Target, a NIPSNAP domain-containing protein from Roseobacteraceae: MITCFLKYEIDPAKVADFEIYAKAWIHNINCMGGTHHGYWLPSEGPSDLAWCAFSFPSLADYETYRVEMETDPGCIAAYDHSERTKCIRRWDRHFTRPVLTGESPADLGLM

Starting binder, a nanobody (VHH): QVQLQESGGGLVQAGGSLRLSCAASGSTISGYTMGWYRQAPGKLRELVAAIGSLGRTNYADSVKGRFTISRDNAKNTVYLQMNSLKAEDTAVYYCNAIRVSSTRYYSYWGQGTQVTVSS

Predicted complex (target, then binder):
Amino acid sequence: MITCFLKYEIDPAKVADFEIYAKAWIHNINCMGGTHHGYWLPSEGPSDLAWCAFSFPSLADYETYRVEMETDPGCIAAYDHSERTKCIRRWDRHFTRPVLTGESPADLGLM
Amino acid sequence: QVQLQESGGGLVQAGGSLRLSCAASGSTISGYTMGWYRQAPGKLRELVAAIGSLGRTNYADSVKGRFTISRDNAKNTVYLQMNSLKAEDTAVYYCNAIRVSSTRYYSYWGQGTQVTVSS
């Protein structure tokens, strides 16, 4: 399993437009073989940073998604919305190996 | 920058055919998803067809089976073959090039070419 983290630099005057974009991508990823973990929008702290994360079972599944999204009408519509509104200045993608379950220190052999 | 120029529009009778061309300059289209959109007066612009960087295609339901998008990366050109034209296909047709990079979205539009289908 791989998890992609995105850091978004957004226009703080256009957070509402970015939220529309975020909702669309939660749906799109969930429909296209991924698992979306959600978006985190500015609250306290920097007004121009947002974050999201999603997972795919493998890099191969992610590459399949990348090819399909290029011509998917819902994905194109979401990107077109961001282009029309200029709500996103840039993003950075980071692929990671997730650790999503915890264990007691005793079960981990630390005690 | 990518600059796009559409051609091949015109007046055609219902049931007829037209082939639209979109010539790109300033950069190669090989890494871009290319698309055709149309907009009739008083209506929203709609996606008609898209072709990905690896040749995968997608079509609006209203044109499926009648329209074919293709690309020739060596000529830096994308085409829309429109067969069995109907009056409701009358619109300005726009070529679009998009690329989703690791850091941002790039989108470039042509100026449009008019297609008029007489009944």
């Amino acid at each position: 399993m791989i998890t992609c983290f995105l850091k978004y630099e957004i226009d703080p005057a256009k957070v509402a437009d970015f939220e529309i974009y975020a909702k669309a991508w939660i749906h799109n990823i969930n429909c296209m073989g991924g698992t979306h973990h959600g978006y985190w929008l500015p609250s306290e702290g920097p007004s121009d940073l947002a974050w999201c994360a999603f997972s795919f079972p493998s890099l191969a599944d992610y590459e399949t998604y990348r090819v399909e999204m290029e011509t998917d009408p819902g994905c194109i519509a979401a990107y077109d919305h961001s282009e029309r509104t200029k709500c996103i200045r840039r993003w950075d993608r980071h692929f990671t190996r997730p650790v999503l379950t915890g264990e007691s220190p005793a079960d981990l052999g630390l005690m | 920058q990518v600059q796009l120029q559409e051609s091949g529009g015109g007046l055609v009778q219902a049931g007829g055919s037209l082939r639209l061309s979109c010539a790109a300059s300033g950069s190669t289209i090989s890494g871009y998803t290319m698309g055709w959109y149309r907009q009739a007066p008083g209506k929203l612009r709609e996606l008609v067809a898209a072709i990905g960087s690896l040749g995968r295609t997608n079509y609006a339901d209203s044109v499926k089976g009648r329209f074919t998008i293709s690309r020739d990366n060596a000529k830096n050109t994308v085409y829309l073959q429109m067969n069995s034209l109907k009056a409701e296909d009358t619109a300005v047709y726009y070529c679009n090039a998009i690329r989703v990079s690791s850091t941002r979205y790039y989108s470039y539009w042509g100026q449009g070419t008019q297609v008029t289908v007489s009944s």

The site combines a helical stretch of the target, Arg66 to Glu83, with a strand, Arg90 to Arg93. The binder's CDR2 loop lies against the helical part, while CDR3 touches both. Numbering is sequential along each chain, without an antibody scheme, and residues belong to the binder unless assigned to the target.

All structures and binding effects here are computer predictions, not laboratory measurements. Each design is compared with the baseline, the best so far, and only an improvement is carried forward.

## Design 1: G52L

Gly52 in CDR2 only brushes the target's Glu70 and Thr71. What happens when G52L gives it a branched side chain?

Result: The modelled interaction gets far weaker, and no reliable binding arrangement emerges. The loop probably lies too close to the helix to admit leucine.

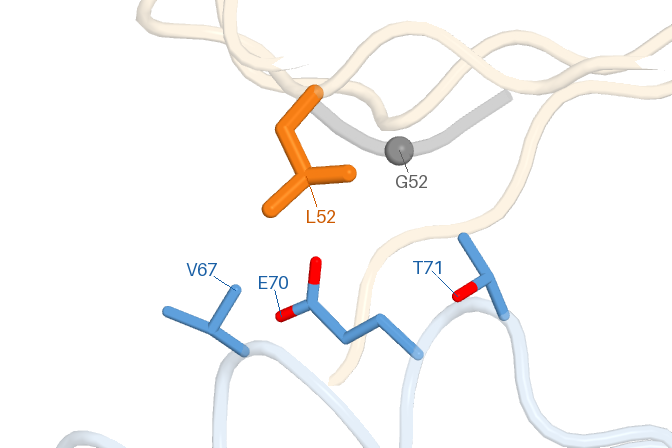
G52L near target Val67, Glu70 and Thr71, with the old side chain gray, the new one orange and target residues blue. Each close-up shows one of several predicted models, with close polar atoms joined by dashes; the description keeps to bonds found in a majority of the models.

## Design 2: N58D and S102R

Asn58 in CDR2 rests on target Thr71 and Pro73, and Ser102 in CDR3 forms a backbone hydrogen bond with target Trp91. How do two new charges, N58D and S102R, fare?

Result: This design is far inferior by the score and cannot be placed with confidence. Aspartate may suit the acidic helix poorly, or arginine may be repelled by target Arg93; the pair leaves this open.

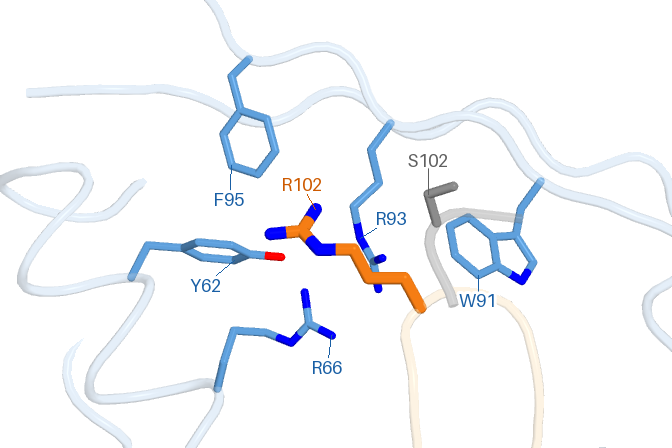
S102R with target Tyr62, Arg66, Trp91, Arg93 and Phe95.

## Design 3: S107N

Ser107 in CDR3 sits against target Glu83. What does the larger amide of S107N do there?

Result: The modelled interaction weakens, and the binder's placement becomes uncertain. Both residues are polar, so the extra size may be the difficulty.

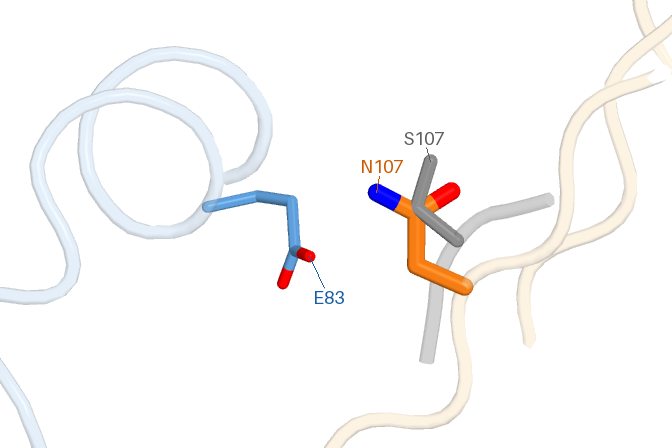
S107N beside target Glu83.

## Design 4: T33V

Thr33 in CDR1 grazes target Glu70 and Thr71. Does it matter if T33V swaps its hydroxyl for a methyl group?

Result: The score is essentially unchanged. Val33 packs against target Glu70, but that brings no evident advantage, and the hydroxyl seems dispensable.

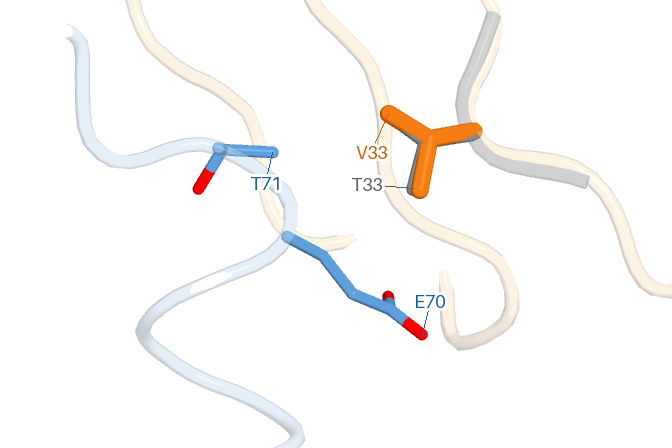
T33V beside target Glu70 and Thr71.

## Design 5: T33I and R56N

Thr33 is in light contact with the helix, while Arg56 in CDR2 leans on target Glu68. What follows from T33I together with R56N?

Result: The modelled interaction holds about steady. Ile33 packs against target Glu70, Asn56 hydrogen-bonds to target Thr71 and the backbone of target Val67, and Asn58 bonds to the target's Thr71 backbone. These bonds may only repay the cost of taking polar groups away from water.

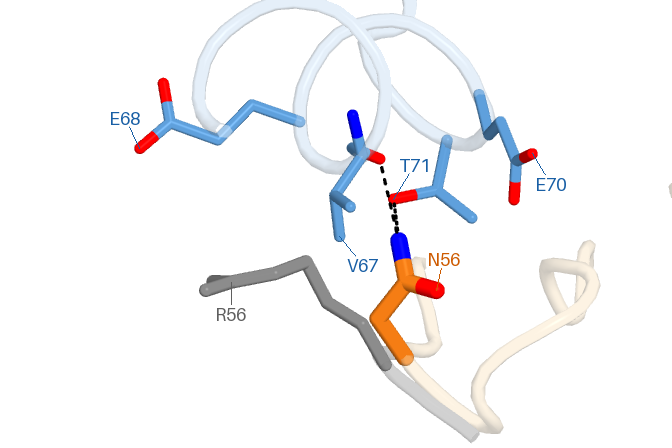
R56N with target Val67, Glu68, Glu70 and Thr71.

## Design 6: G31L and R56Y

Gly31 in CDR1 has no lasting target contact, and Arg56 lies on target Glu68. How does the binder respond to G31L and R56Y?

Result: The design is inferior by the score. Leu31 remains out of contact, and Tyr56 covers target Val67 and Glu68. Some contacts appear elsewhere, but Ser101 loses its backbone bond to target Trp91 and Ser107 leaves target Glu83. Either mutation could be shifting the binder's seating.

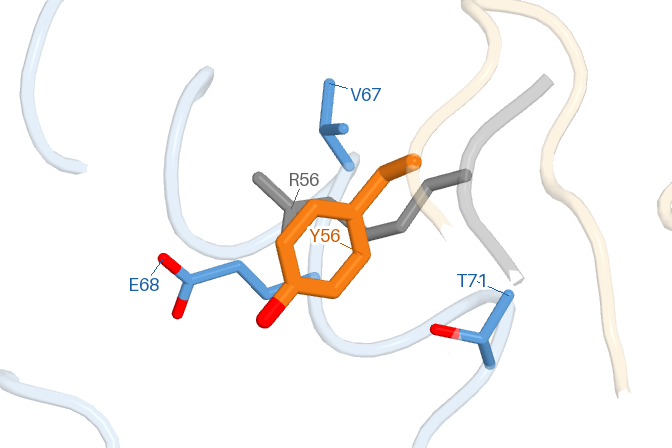
R56Y with target Val67, Glu68 and Thr71.

## Design 7: R56G and R104K

Arg56 meets target Glu68, whereas Arg104 in CDR3 just skims target Arg89 and Trp91. What is the effect of R56G with R104K?

Result: By the score, the design is about level with the baseline. Gly56 hardly reaches target Thr71, and Lys104 packs against target Arg90. Unless the two effects cancel, Arg56 contributes little.

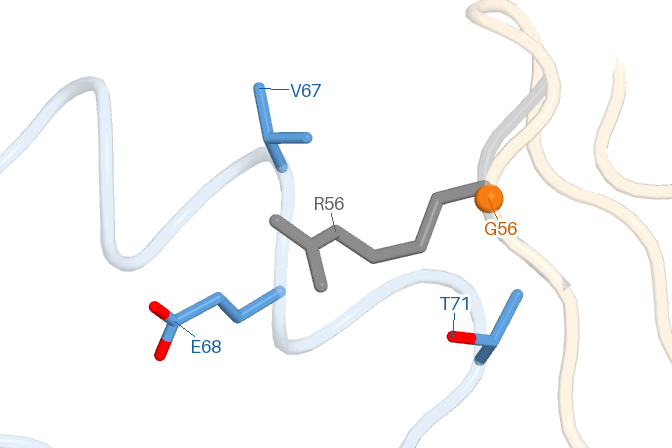
R56G near target Val67, Glu68 and Thr71.

## Design 8: Y105L

Tyr105 in CDR3 packs against target Tyr79, Glu83 and Trp91. What happens when Y105L replaces its ring with a smaller aliphatic group?

Result: The modelled interaction gets much stronger, making this the new baseline. Leu105 keeps only the packing on target Tyr79. Framework Leu47 now reaches target Ile76, while Arg56 leaves target Glu68. A compact nonpolar side chain may let the binder settle better, even though it touches fewer residues itself.

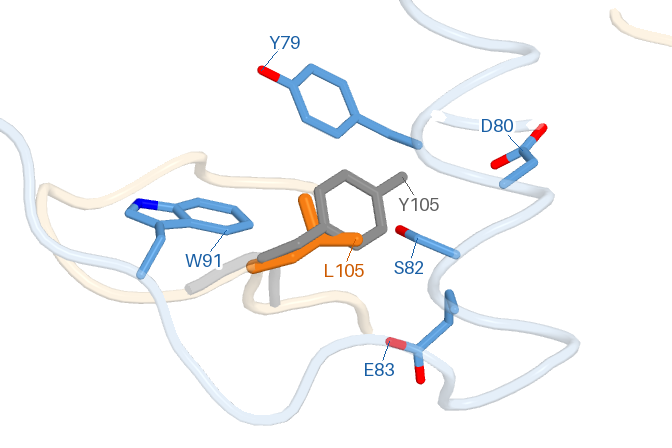
Y105L among target Tyr79, Asp80, Ser82, Glu83 and Trp91.

## Design 9: T103S and L105R

Thr103 in CDR3 pairs backbone to backbone with target Trp91, and Leu105 rests on target Tyr79. How do T103S and L105R play out?

Result: The score marks this design as far inferior, and no dependable complex is predicted. Despite nearby acidic groups on the target, arginine may be too long and polar for this aromatic patch. Serine could also contribute.

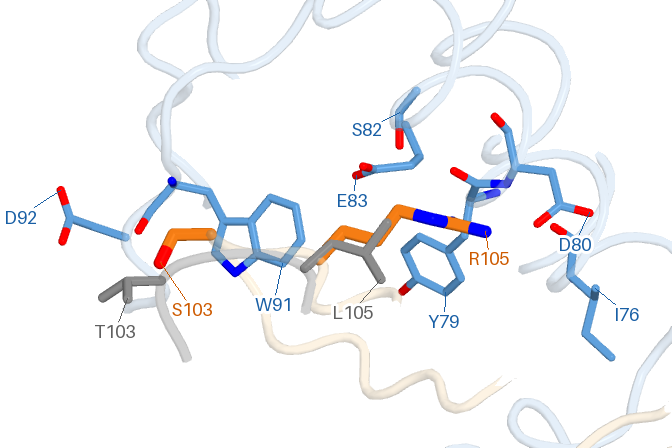
L105R and T103S laid onto the baseline's pose, near target Tyr79, Asp80, Glu83 and Trp91.

## Design 10: L54P and S102N

Leu54 in CDR2 touches target Val67, and Ser102 has its backbone bond to target Trp91. What comes of L54P plus S102N?

Result: The modelled interaction becomes much weaker, with no trustworthy placement. Proline restricts the backbone and could distort CDR2, while asparagine could disturb the strand contact. Their shares cannot be separated.

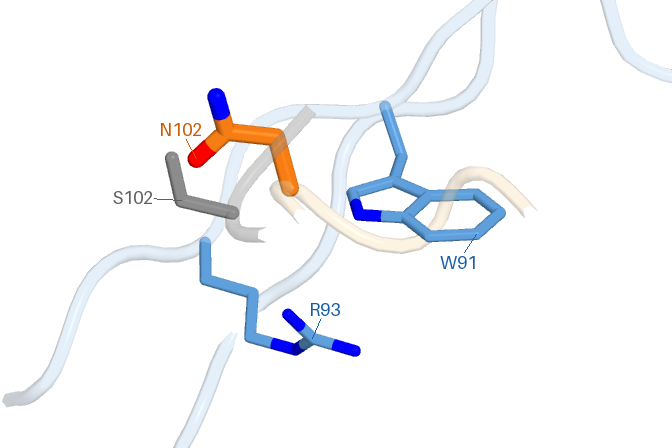
S102N laid onto the baseline's pose, beside target Trp91 and Arg93.

## Design 11: V100W

Val100 in CDR3 nestles among target Met69, Tyr79 and Trp91 and makes a backbone hydrogen bond with target Arg66. How does the large ring of V100W fare in this hydrophobic cluster?

Result: It is far inferior by the score. Trp100 keeps those packing partners, adds target Glu70 and hydrogen-bonds to target Tyr79, but the bond to target Arg66 is gone. The pocket seems sized for valine, so the added contacts may reflect crowding.

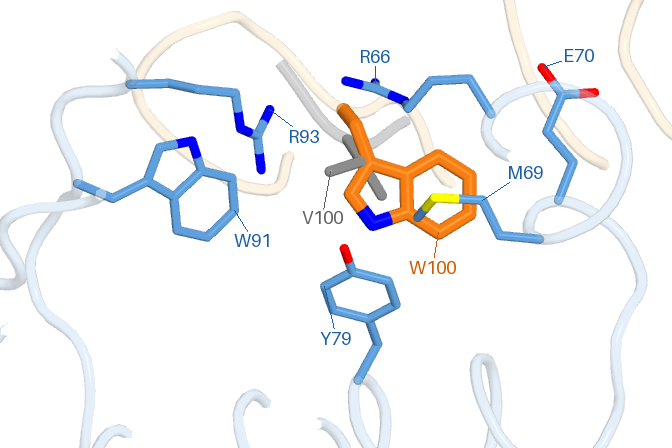
V100W among target Arg66, Met69, Glu70, Tyr79, Trp91 and Arg93.

## Design 12: I51L

Ile51 in CDR2 makes only glancing contact with target Thr71. Does moving its branch point with I51L change anything?

Result: The modelled interaction stays much the same. Leu51 is equally marginal to the interface, which probably explains why either isomer serves.

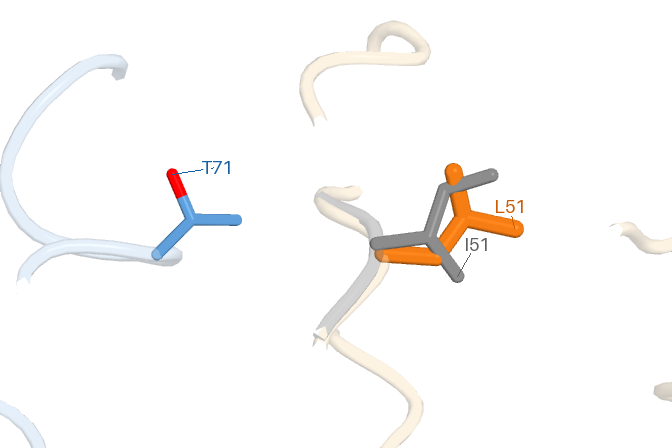
I51L near target Thr71.

## Design 13: L54I and S107N

Leu54 lies against target Val67, and Ser107 against target Glu83. What do L54I and S107N do to the present baseline?

Result: The modelled interaction gets weaker. Ile54 keeps the same partner and Asn107 hydrogen-bonds to target Glu83, but framework Tyr37 loses its hydrogen bond to target Asp80. S107N is the likelier cause, since it is also unfavorable alone in design 3.

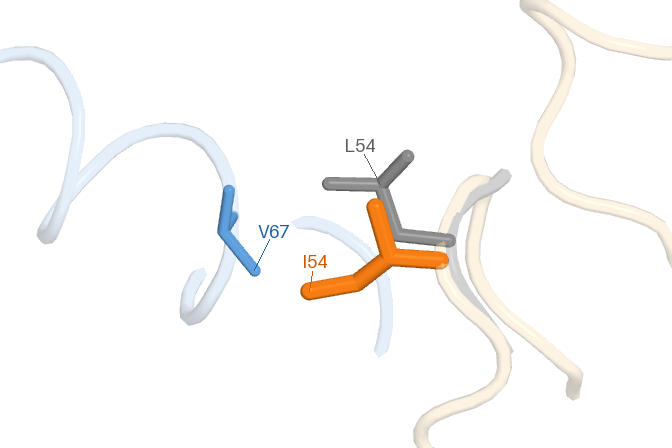
L54I beside target Val67.

## Design 14: G52R

Gly52 sits lightly against target Glu70 and Thr71. How does G52R, a positive charge near this acidic helix, turn out?

Result: The design is far inferior by the score and has no convincing placement. Leucine and arginine differ chemically but give the same outcome, which points to a lack of room.

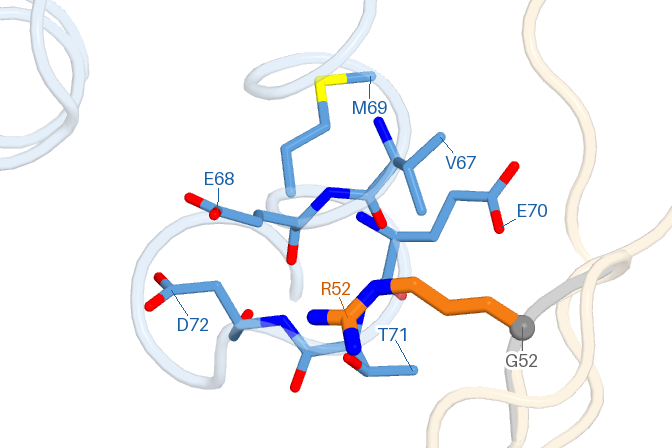
G52R laid onto the baseline's pose, near target Val67 through Asp72.

## Design 15: T103S and L105Y

Thr103 pairs with the backbone of target Trp91, and Leu105 contacts target Tyr79. What if T103S accompanies L105Y, which restores the original tyrosine?

Result: A much weaker interaction is modelled. Ser103 preserves the backbone pairing, and Tyr105 again spans target Tyr79, Glu83 and Trp91. Undoing design 8 could account for the drop, so the effect of serine remains unknown.

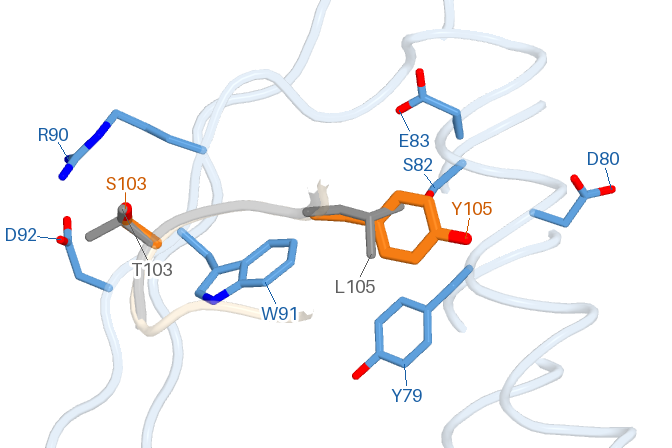
L105Y and T103S near target Tyr79, Glu83, Arg90, Trp91 and Asp92.

## Design 16: L54I and T103Y

Leu54 packs against target Val67, while Thr103 runs alongside target Trp91. How is the pair L54I and T103Y received?

Result: It proves far inferior by the score, with no well-defined complex. L54I still allows a defined complex in design 13, so suspicion falls on the tyrosine, whose bulk may obstruct strand pairing.

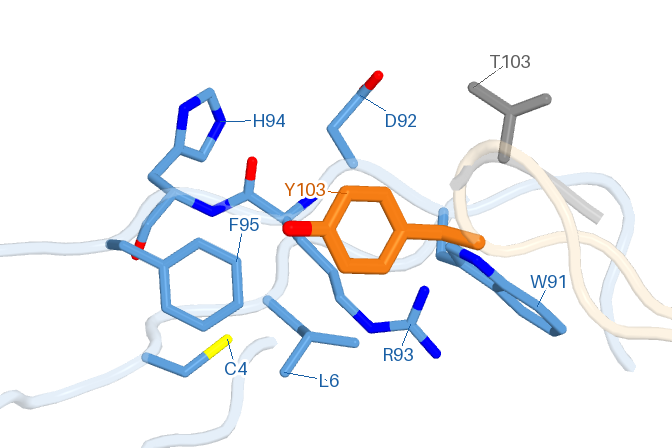
T103Y laid onto the baseline's pose, near target Cys4, Leu6 and Trp91 through Phe95.

## Design 17: S102N and L105Y

Ser102 has a backbone bond to target Trp91, and Leu105 sits on target Tyr79. What results from combining S102N with L105Y?

Result: The modelled interaction weakens sharply. Asn102 retains the backbone bond, while Tyr105 regains its old packing and adds a hydrogen bond to target Asp80. As in design 15, losing leucine may be explanation enough.

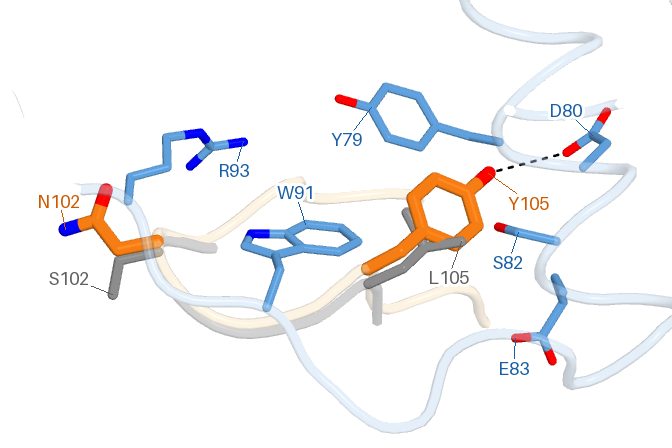
L105Y and S102N near target Tyr79, Asp80, Glu83, Trp91 and Arg93.

## Design 18: I98K and R104G

In CDR3, Ile98 scarcely touches target Tyr79, and Arg104 scarcely touches target Trp91. What do I98K and R104G bring?

Result: This design is far superior by the score and becomes the baseline. Lys98 forms a salt bridge with target Asp80, Gly104 stays peripheral, and Ser102 now packs against target Arg93. The charge pair is a plausible cause, but glycine may also relax the loop or remove repulsion from the target's arginines. Neither mutation is tested alone.

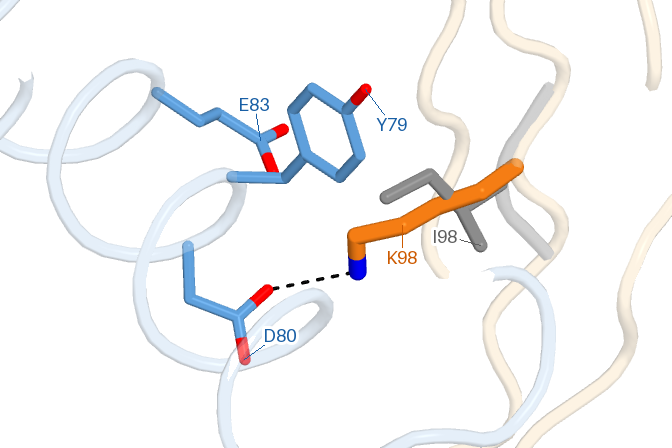
I98K with target Tyr79, Asp80 and Glu83.

## The best design and what the target favors

The best design carries I98K, R104G and Y105L. It is far superior to the start by the score, and its interface is confidently predicted.

Final binder: QVQLQESGGGLVQAGGSLRLSCAASGSTISGYTMGWYRQAPGKLRELVAAIGSLGRTNYADSVKGRFTISRDNAKNTVYLQMNSLKAEDTAVYYCNAKRVSSTGLYSYWGQGTQVTVSS

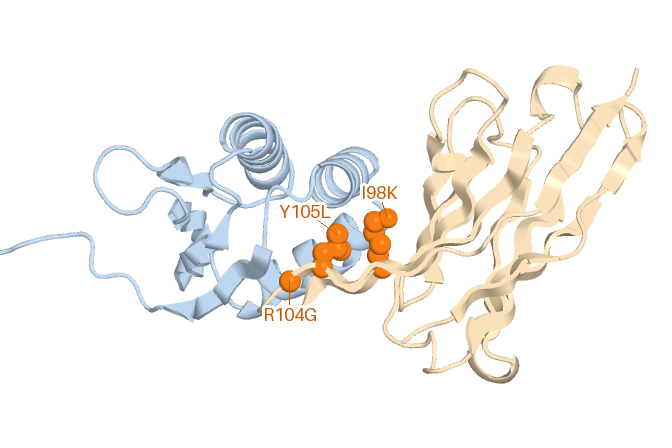
The final complex, with the target pale blue, the binder pale orange and the side chains that differ from the start as orange spheres.

The predictions favor modestly sized nonpolar side chains at the center: Val100 among target Met69, Tyr79 and Trp91, and Leu105 on target Tyr79. Next to them, Ser101, Ser102 and Thr103 make backbone hydrogen bonds with the strand at target Trp91 and Arg93. Keeping these small and polar is the cautious choice, although none is mutated alone.

The target's acidic residues take polar partners. Lys98, introduced together with Gly104, joins Tyr37 at target Asp80. Ser107 and Trp109 hydrogen-bond to target Glu83, and Ser53 to target Glu70. Leu47 on target Ile76, Leu54 on target Val67, and Ala50 and Asn58 on target Thr71 add packing along the helices. Positions 33 and 51 tolerate conservative swaps, and position 56 appears to accept smaller residues.

The predictions argue against bulk in place of Gly52, tryptophan at 100, tyrosine at 105 and asparagine at 107, and more tentatively against tyrosine at 103 and arginine at 105. On this target, they favor side chains that fit the available space over those that simply make more contacts.